# Tuning an antibody Fv against a TldD/PmbA family protein

The target was a TldD/PmbA family protein from Hyphomicrobiales, possibly a single domain of it.

Target sequence: MDADRIVALVTAAGIELTDRRRSAKGDGWSLSFSNGTTVEVGDDGSARIAGKGARAVATLLDLPAASRGT

Starting Fv: VH: EVQLQQSGPGLVKPSQTLSLTCAISGDSSSSIVSKWNWIRQSPSRGLEWLGRTLSKSSLVNDYAVSVKSRITINPDTSKNQFSLQLNSVTPEDTAVYYCARKQIPLDSDDTISGLDVWGQGTMVTVSS VL: QAVVTQPASVSGSPGQSITISCTGTSSDVRYINYISWYQQHPGKAPKLIIYEDSKRPSGISYRFSGSKSGNTASLTISGLQAEDEANYYCSSSGPGISFGGGTKVTVL

The predicted pose of the binder on its target:
């Protein structure tokens, strides 16, 4: 799953993208959403979901909440 | 309480389009975002997920690879419904078809995020 | 093909506990994600009994429990009763939903 697909899915549910920037290591994207969720998505398709709204976003993306390095 | 009521023809000729509708009734709050799924079941294939739409948008639909070239799922928010179209059917498409809901837990830890509400099922036979 | 596999059948006597396995067919554990379990009696739609690996919807008996360890999820039915005789399906979430082949539970 890539950053564009994540933004499309999450925003279609009415959760706004508030920030998008290249990751500090340059190997992915850091996405911030209006419900307090942060998604770190790697160029390899891995994703890490954290923050207040993480369960909602994890359910939208079919991923475990607070996943590590997957 | 949300209920799903299916409608559509039970007999479809080969090469035609299978078309089913799932009507949503009960307490559907505008604050509830859900994935609306189509699943089918046959003795040879078991339960098979076909695809889904997200609430009020078809822009983010997902379809099973096996049917991706033939399937369309459309939400119709004005009628509180969503539909399945499966083109160019063959006898291998004979199955019981179900619609089902998966909720998104926007505001509550108590939200059930599995396929928690299912339609009654529609037996569709593809035969001349 | 199938992302998850289940035994074809499991049987037990009234009052016993039985366990149904749901095992990923790939060593990539990303395909074993958010396991749900469904009960289906003949002629009826599937009914959700476990979601998110181990959570039980309201109205589902505490006799049903779910767990997951590594590449295998399990549904345990304790205090087996005649009405538990049904087919049971696990599902794994990913880009879509992958169902297991189902397990017929027989109460002896």

All structures and outcomes here were computed, and none was measured by experiment. Numbering runs sequentially along each chain. Binder residues are marked VH or VL, and unmarked residues belong to the target.

The starting Fv sat across two helices. VH Val33, VH Leu54 and VH Val60 covered the one bearing Ala8, Leu9, Ala12 and Ala13, while CDR-H3 lay along Arg55, Ala56, Thr59 and Leu60. Salt bridges joined VH Lys35 and VH Lys102 to the loop residue Asp62, VH Asp62 to Arg5, and VL Glu52 to Arg55. CDR-L1 rested against Pro64.

## Variant 1

Benchmarked against the starting design, the first running best, VH p.Leu106Gly / VL p.Asn33Ile ranked lower for predicted binding. VH Leu106 in CDR-H3 had packed against Ile15, and VL Asn33 in CDR-L1 against Pro64. The variant could not be placed reliably. Glycine removes a hydrophobic side chain and loosens a loop, but either mutation could have been responsible.

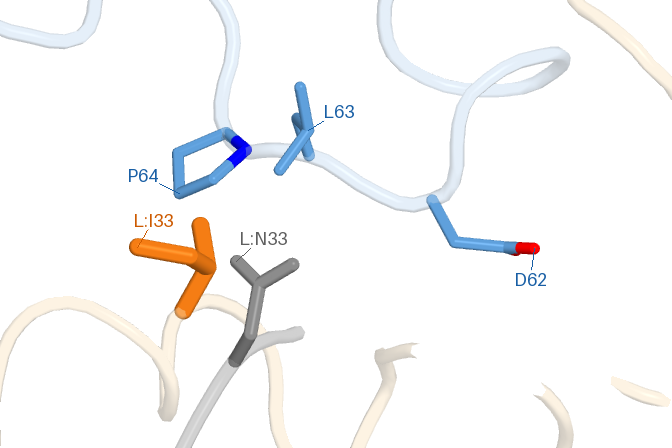
VL p.Asn33Ile, overlaid on the earlier pose near Asp62, Leu63 and Pro64, with the old side chain gray, the new one orange and target residues blue. Throughout, dashed lines are the polar contacts of just the one model drawn; the text goes by what most predictions agree on, which may be fewer bonds.

## Variant 2

VH p.Leu54Phe / VL p.Ile32Tyr left the modelled hold on the target tighter, and became the running best. In CDR-H2, VH Phe54 kept leucine's contacts with Ala12 and Ala13 and also reached Leu9 and Leu60, bridging the helices. VL Tyr32 met Ala66, where isoleucine had made no lasting contact. Both rings plausibly buried more nonpolar surface, though their contributions were not separated.

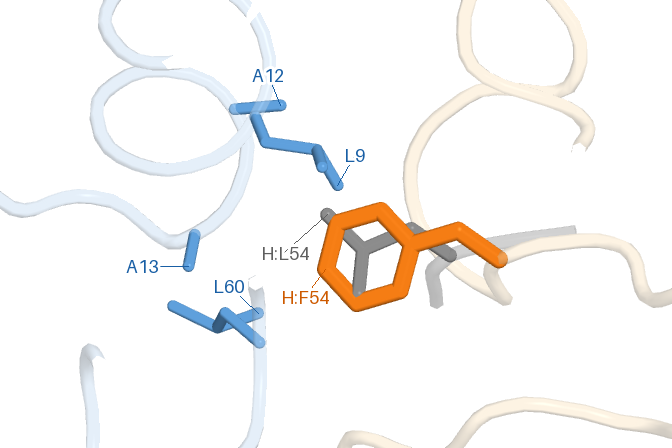
VH p.Leu54Phe beside Leu9, Ala12, Ala13 and Leu60.

## Variant 3

The affinity of VH p.Thr111Gln / VH p.Ser113Asp was estimated to be higher than that of the running best, and both CDR-H3 mutations were kept. VH Gln111 retained threonine's backbone hydrogen bond to Arg55 and added packing on Arg55, Ala56 and Thr59, while VH Pro105 withdrew from those residues. VH Ser113 had grazed Arg55 and Thr59, whereas aspartate sat near the like-charged Asp62. Glutamine's reach therefore seemed the likelier benefit, although it was not tested alone.

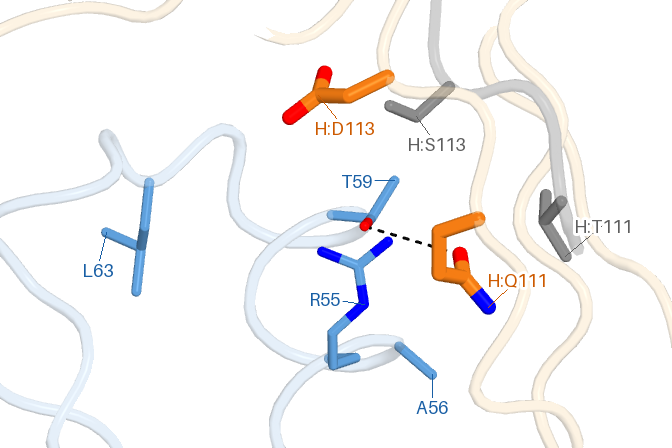
VH p.Thr111Gln / VH p.Ser113Asp near Arg55, Ala56, Thr59 and Leu63, with the old binder overlaid on the new pose.

## Variant 4

For VH p.Phe54Ser / VH p.Lys102Leu, predicted binding strength shrank sharply, and no dependable pose emerged. Serine removed the ring spanning the helices. Leucine could reproduce neither the salt bridge from VH Lys102 in CDR-H3 to Asp62 nor its hydrogen bond to the Thr59 backbone. Either loss might have sufficed.

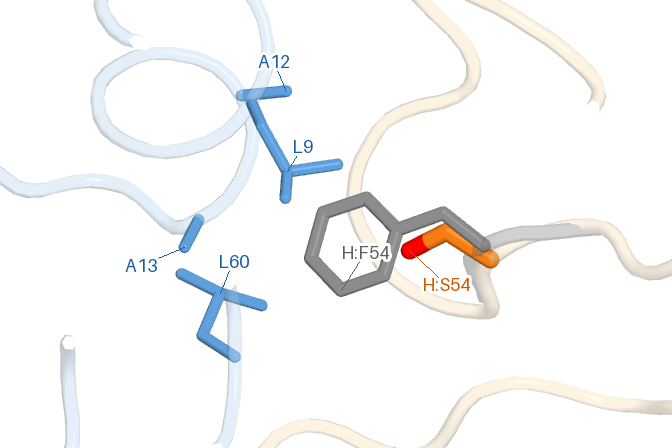
VH p.Phe54Ser, overlaid on the earlier pose beside Leu9, Ala12, Ala13 and Leu60.

## Variant 5

The model suggested that VH p.Ser108Phe severely hindered recognition of the target. This CDR-H3 serine had only brushed Ala56 in the running best, yet its replacement alone left the binding pose uncertain. A bulky ring may have crowded the helix or reshaped the loop.

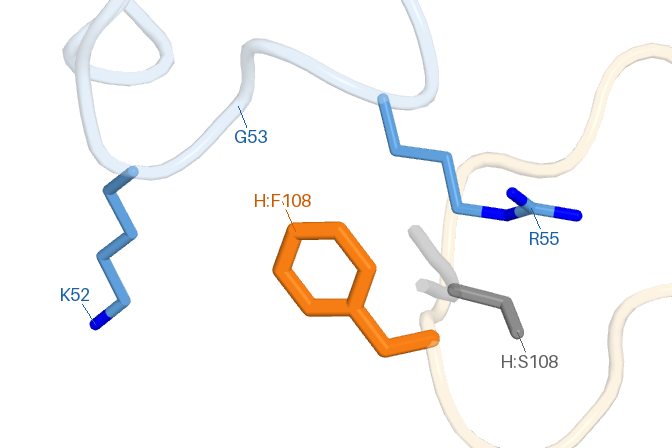
VH p.Ser108Phe near Lys52, Gly53 and Arg55.

## Variant 6

VH p.Lys56Tyr / VH p.Gln111Val made for a much worse predicted binder. In CDR-H2, tyrosine packed against Ala12 as lysine had. VH Val111, however, kept only Thr59, giving up Ala56 and both the packing and the hydrogen bond at Arg55. VH Lys102 also lost Thr59. Short, branched valine probably unsettled CDR-H3, though a cost from tyrosine could not be excluded.

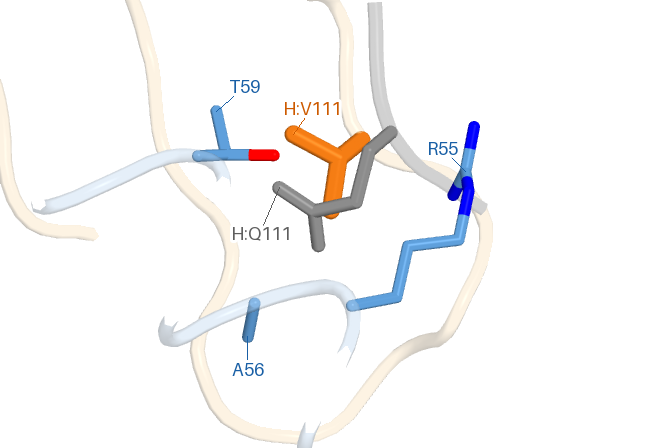
VH p.Gln111Val beside Arg55, Ala56 and Thr59.

## Variant 7

Against the running best, VH p.Lys102Arg / VL p.Asn33Phe ranked far lower for computed binding. VL Phe33 packed against Pro64, which asparagine had by then only skimmed. VH Arg102 kept the positive charge but lost lysine's salt bridge to Asp62 and hydrogen bond to Thr59. The site appeared to need lysine's compact charged tip, although the paired mutation clouded that inference.

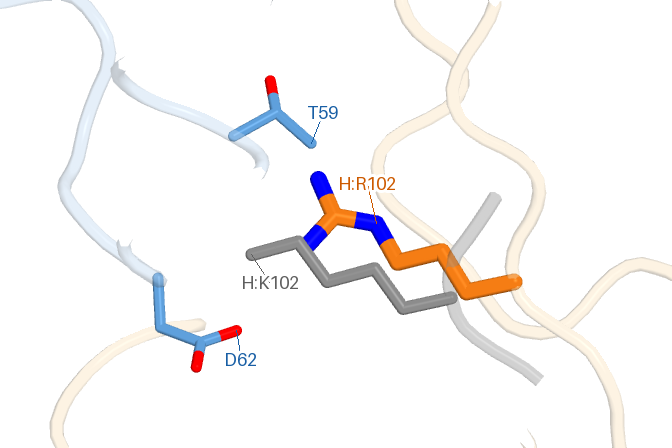
VH p.Lys102Arg beside Thr59 and Asp62.

## Variant 8

VH p.Lys35Met / VH p.Arg52Asn left the predicted hold far looser, with no convincing pose. VH Lys35 in CDR-H1 and VH Arg52 in CDR-H2 had both formed salt bridges with Asp62. The lysine had also packed against Leu9 and Leu60 and hydrogen-bonded to the Leu60 backbone. Neutral replacements presumably left Asp62 short of countercharge.

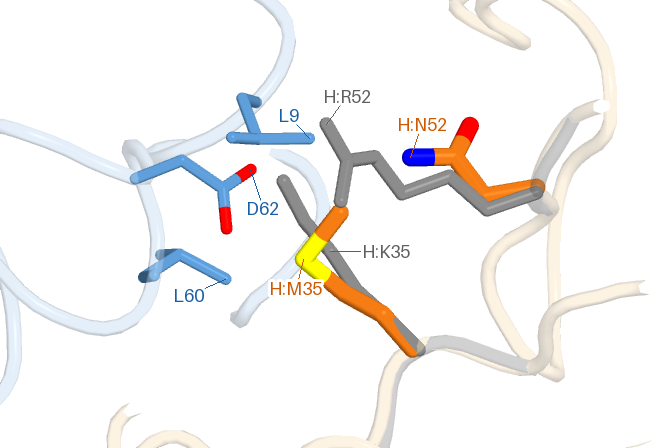
VH p.Lys35Met / VH p.Arg52Asn, overlaid on the earlier pose near Leu9, Leu60 and Asp62.

## Variant 9

The affinity of VL p.Ser93Leu was estimated to exceed that of the running best, and the mutation was carried forward. This CDR-L3 serine no longer touched the target consistently, and neither did leucine. The only new contact brought VH Lys35 near the like-charged Arg5, which did not explain the gain. Better packing within the Fv was one possibility.

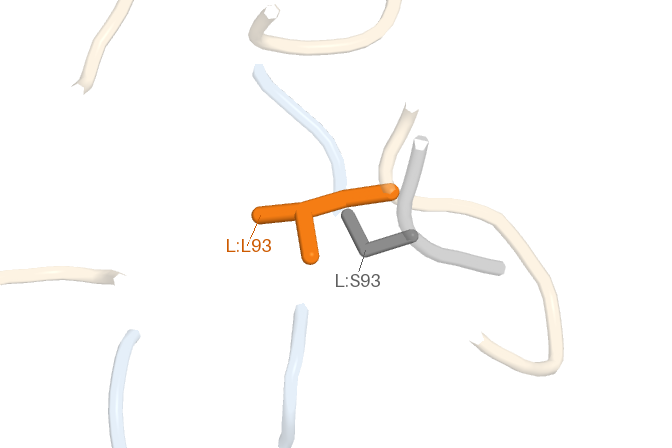
VL p.Ser93Leu, with no target residue close enough to draw.

## Variant 10

For VH p.Phe54Trp / VL p.Asn33Asp, modelled binding strength fell steeply. Tryptophan touched the same residues as phenylalanine, and VL Asp33 went beyond asparagine's glancing contact to pack against Pro64 and Ala65 and hydrogen-bond to the Ala65 backbone. Meanwhile, VH Arg52 lost its packing on Asp62, and VH Lys56 left Ala12. The larger ring may have displaced its neighbours, or the new charge may have been costly to bury.

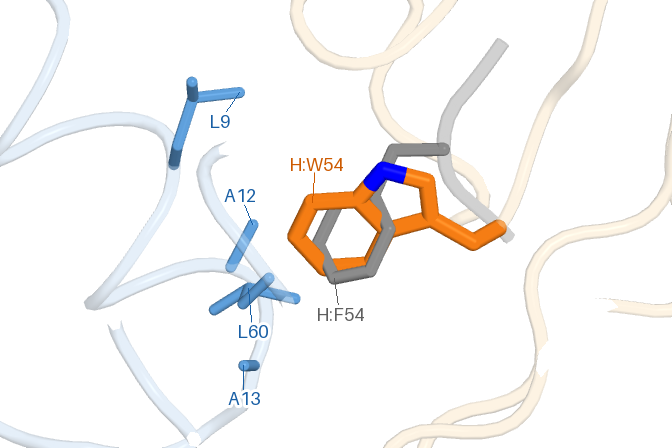
VH p.Phe54Trp beside Leu9, Ala12, Ala13 and Leu60.

## Variant 11

The model indicated that VH p.Trp36Leu hindered recognition. Neither residue at this CDR-H1 position made sustained target contact. Nevertheless, VH Arg52 lost its salt bridge to Asp62 and approached the like-charged Arg5, which apparently outweighed a new hydrogen bond from VH Lys35 to Thr59. Tryptophan probably supported the binding site from within.

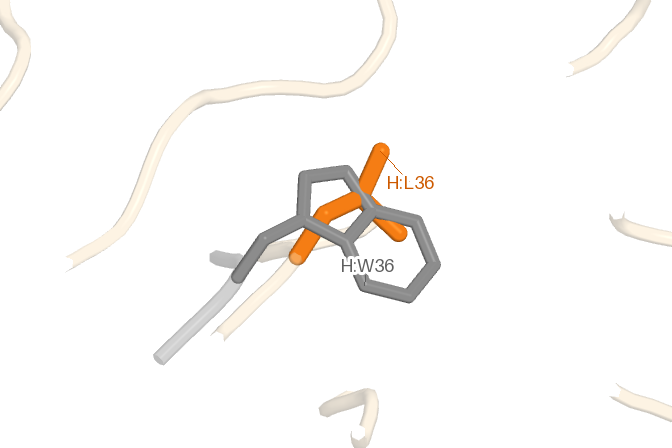
VH p.Trp36Leu, with no target residue close enough to draw.

## Variant 12

VH p.Gln103Arg made for an essentially unchanged predicted binder and was not kept. Neither side chain at this CDR-H3 position engaged the target steadily, so the added charge seemingly found no partner. Neighbouring VH Ile104 lost Ala56 at no evident cost.

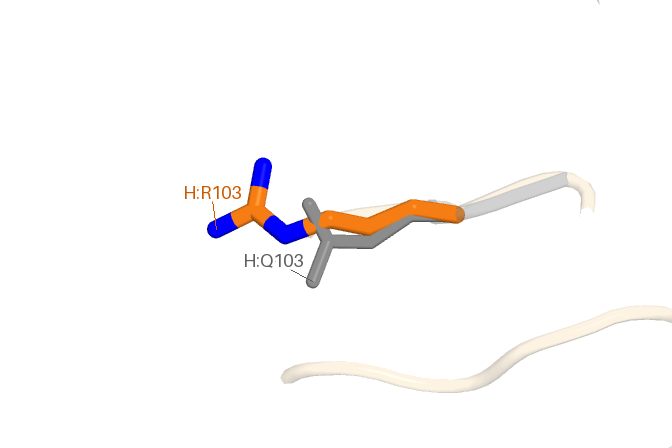
VH p.Gln103Arg, with no target residue close enough to draw.

## Variant 13

Compared with the running best, VL p.Gly94Ala ranked lower for predicted binding. The CDR-L3 glycine had lightly touched Asp62. Alanine lost that contact, and VH Asp113 came near Asp62, an unfavorable pairing of charges. The loop may have needed glycine's small size or backbone freedom.

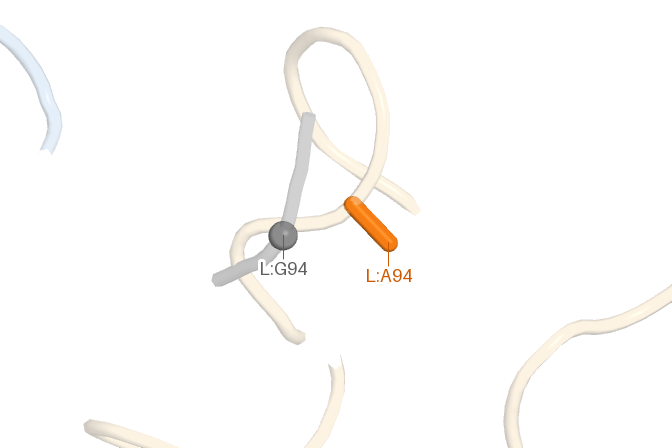
VL p.Gly94Ala, with no target residue close enough to draw.

## Variant 14

VH p.Lys35Ser / VH p.Lys102Arg left the computed hold much looser, and the pose could not be settled. Both lysines had paired with Asp62 while hydrogen-bonding to the backbone, at Leu60 and Thr59 respectively. Serine is short and uncharged, and arginine had already lost its site's bonds in variant 7, so both changes may have contributed.

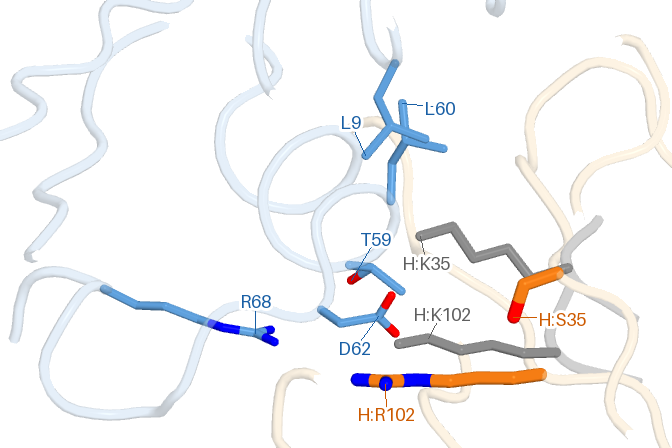
VH p.Lys35Ser / VH p.Lys102Arg, overlaid on the earlier pose near Leu9, Thr59, Leu60, Asp62 and Arg68.

## Variant 15

The affinity of VL p.Tyr32Val was estimated to be close to that of the running best, which stayed in place. Tyrosine had by now only grazed Ala65 and Ala66, while valine made a backbone-to-backbone hydrogen bond with Ala65. The ring thus seemed dispensable, hinting that VH Phe54 had mattered more in variant 2.

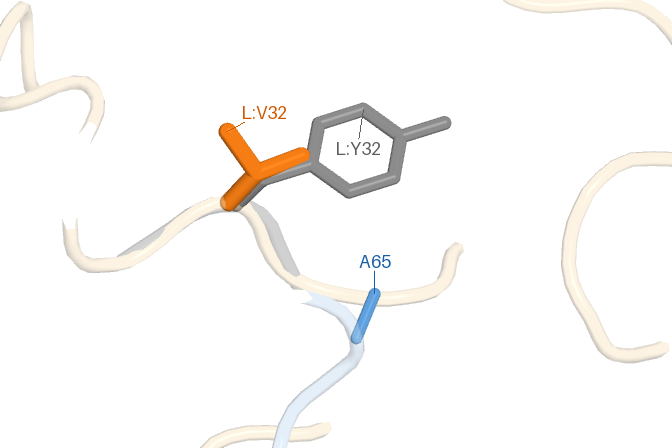
VL p.Tyr32Val beside Ala65.

## Variant 16

For VL p.Tyr31Phe, predicted binding strength held about level, and the mutation was not adopted. Both rings in CDR-L1 merely brushed Ala66, although VL Tyr32 now packed against it. The hydroxyl apparently contributed little at this edge.

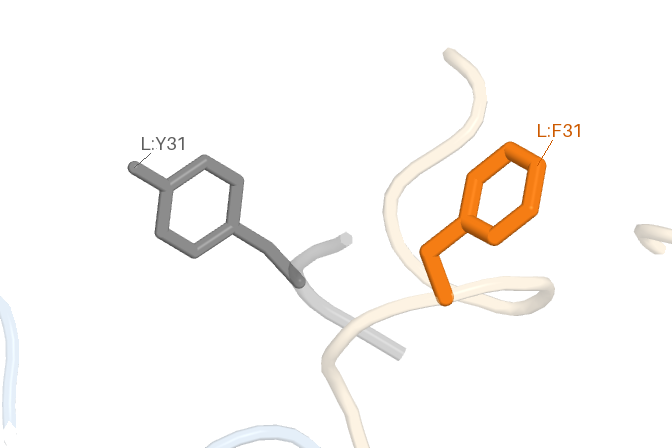
VL p.Tyr31Phe, with the old binder overlaid on the new pose and no target residue close enough to draw.

## Variant 17

The model suggested that VH p.Lys102Trp / VH p.Leu106Lys strongly hindered recognition, and it gave no trustworthy pose. Tryptophan put a bulky, neutral ring where lysine had bonded to Asp62 and Thr59. The other mutation put a charge where leucine had been packing against Ala13. Both were plausible chemical mismatches.

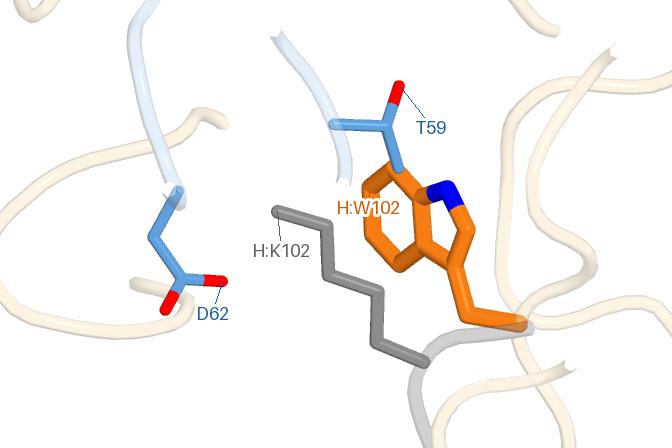
VH p.Lys102Trp beside Thr59 and Asp62.

## What this target wants from a binder

The overall best was variant 9, carrying VH p.Leu54Phe / VH p.Thr111Gln / VH p.Ser113Asp / VL p.Ile32Tyr / VL p.Ser93Leu. It ranked far above the start for predicted binding, with a moderately confident interface.

Final Fv: VH: EVQLQQSGPGLVKPSQTLSLTCAISGDSSSSIVSKWNWIRQSPSRGLEWLGRTFSKSSLVNDYAVSVKSRITINPDTSKNQFSLQLNSVTPEDTAVYYCARKQIPLDSDDQIDGLDVWGQGTMVTVSS VL: QAVVTQPASVSGSPGQSITISCTGTSSDVRYYNYISWYQQHPGKAPKLIIYEDSKRPSGISYRFSGSKSGNTASLTISGLQAEDEANYYCSSLGPGISFGGGTKVTVL

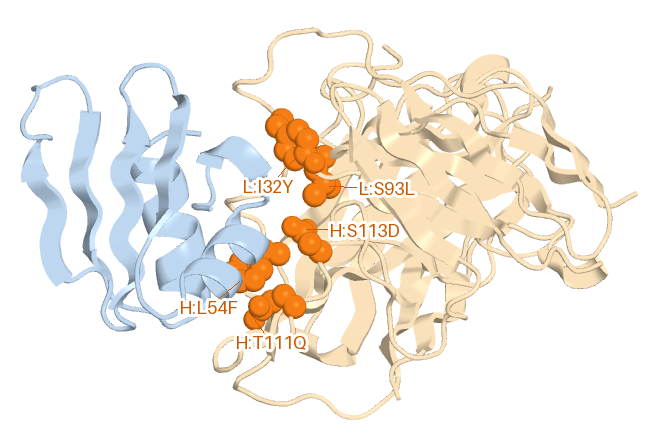
The final complex, with the target pale blue, the binder pale orange and side chains that differ from the start as orange spheres.

The predictions favored positive charge around Asp62, supplied by VH Lys35, VH Arg52 and VH Lys102. Every variant that altered these fared far worse, though each carried two mutations. Acidic side chains met the target's arginines in the final model: VH Asp62 at Arg5, VL Glu52 at Arg55 and VH Asp113 at Arg68.

On the helices, the predictions favored phenylalanine at VH 54 over Leu9, Ala12, Ala13 and Leu60, with aliphatic residues at VH 60, VH 104 and VH 106. Long, polar glutamine at VH 111 suited the stretch from Arg55 to Thr59. Away from the target, they preferred leucine at VL 93 and tryptophan at VH 36, while VH 103, VL 31 and VL 32 tolerated the substitutions tried.

The changes to avoid, on these predictions, were a bulky ring at VH 108, alanine in place of VL Gly94, and replacing the lysines facing Asp62, even with arginine at VH 102.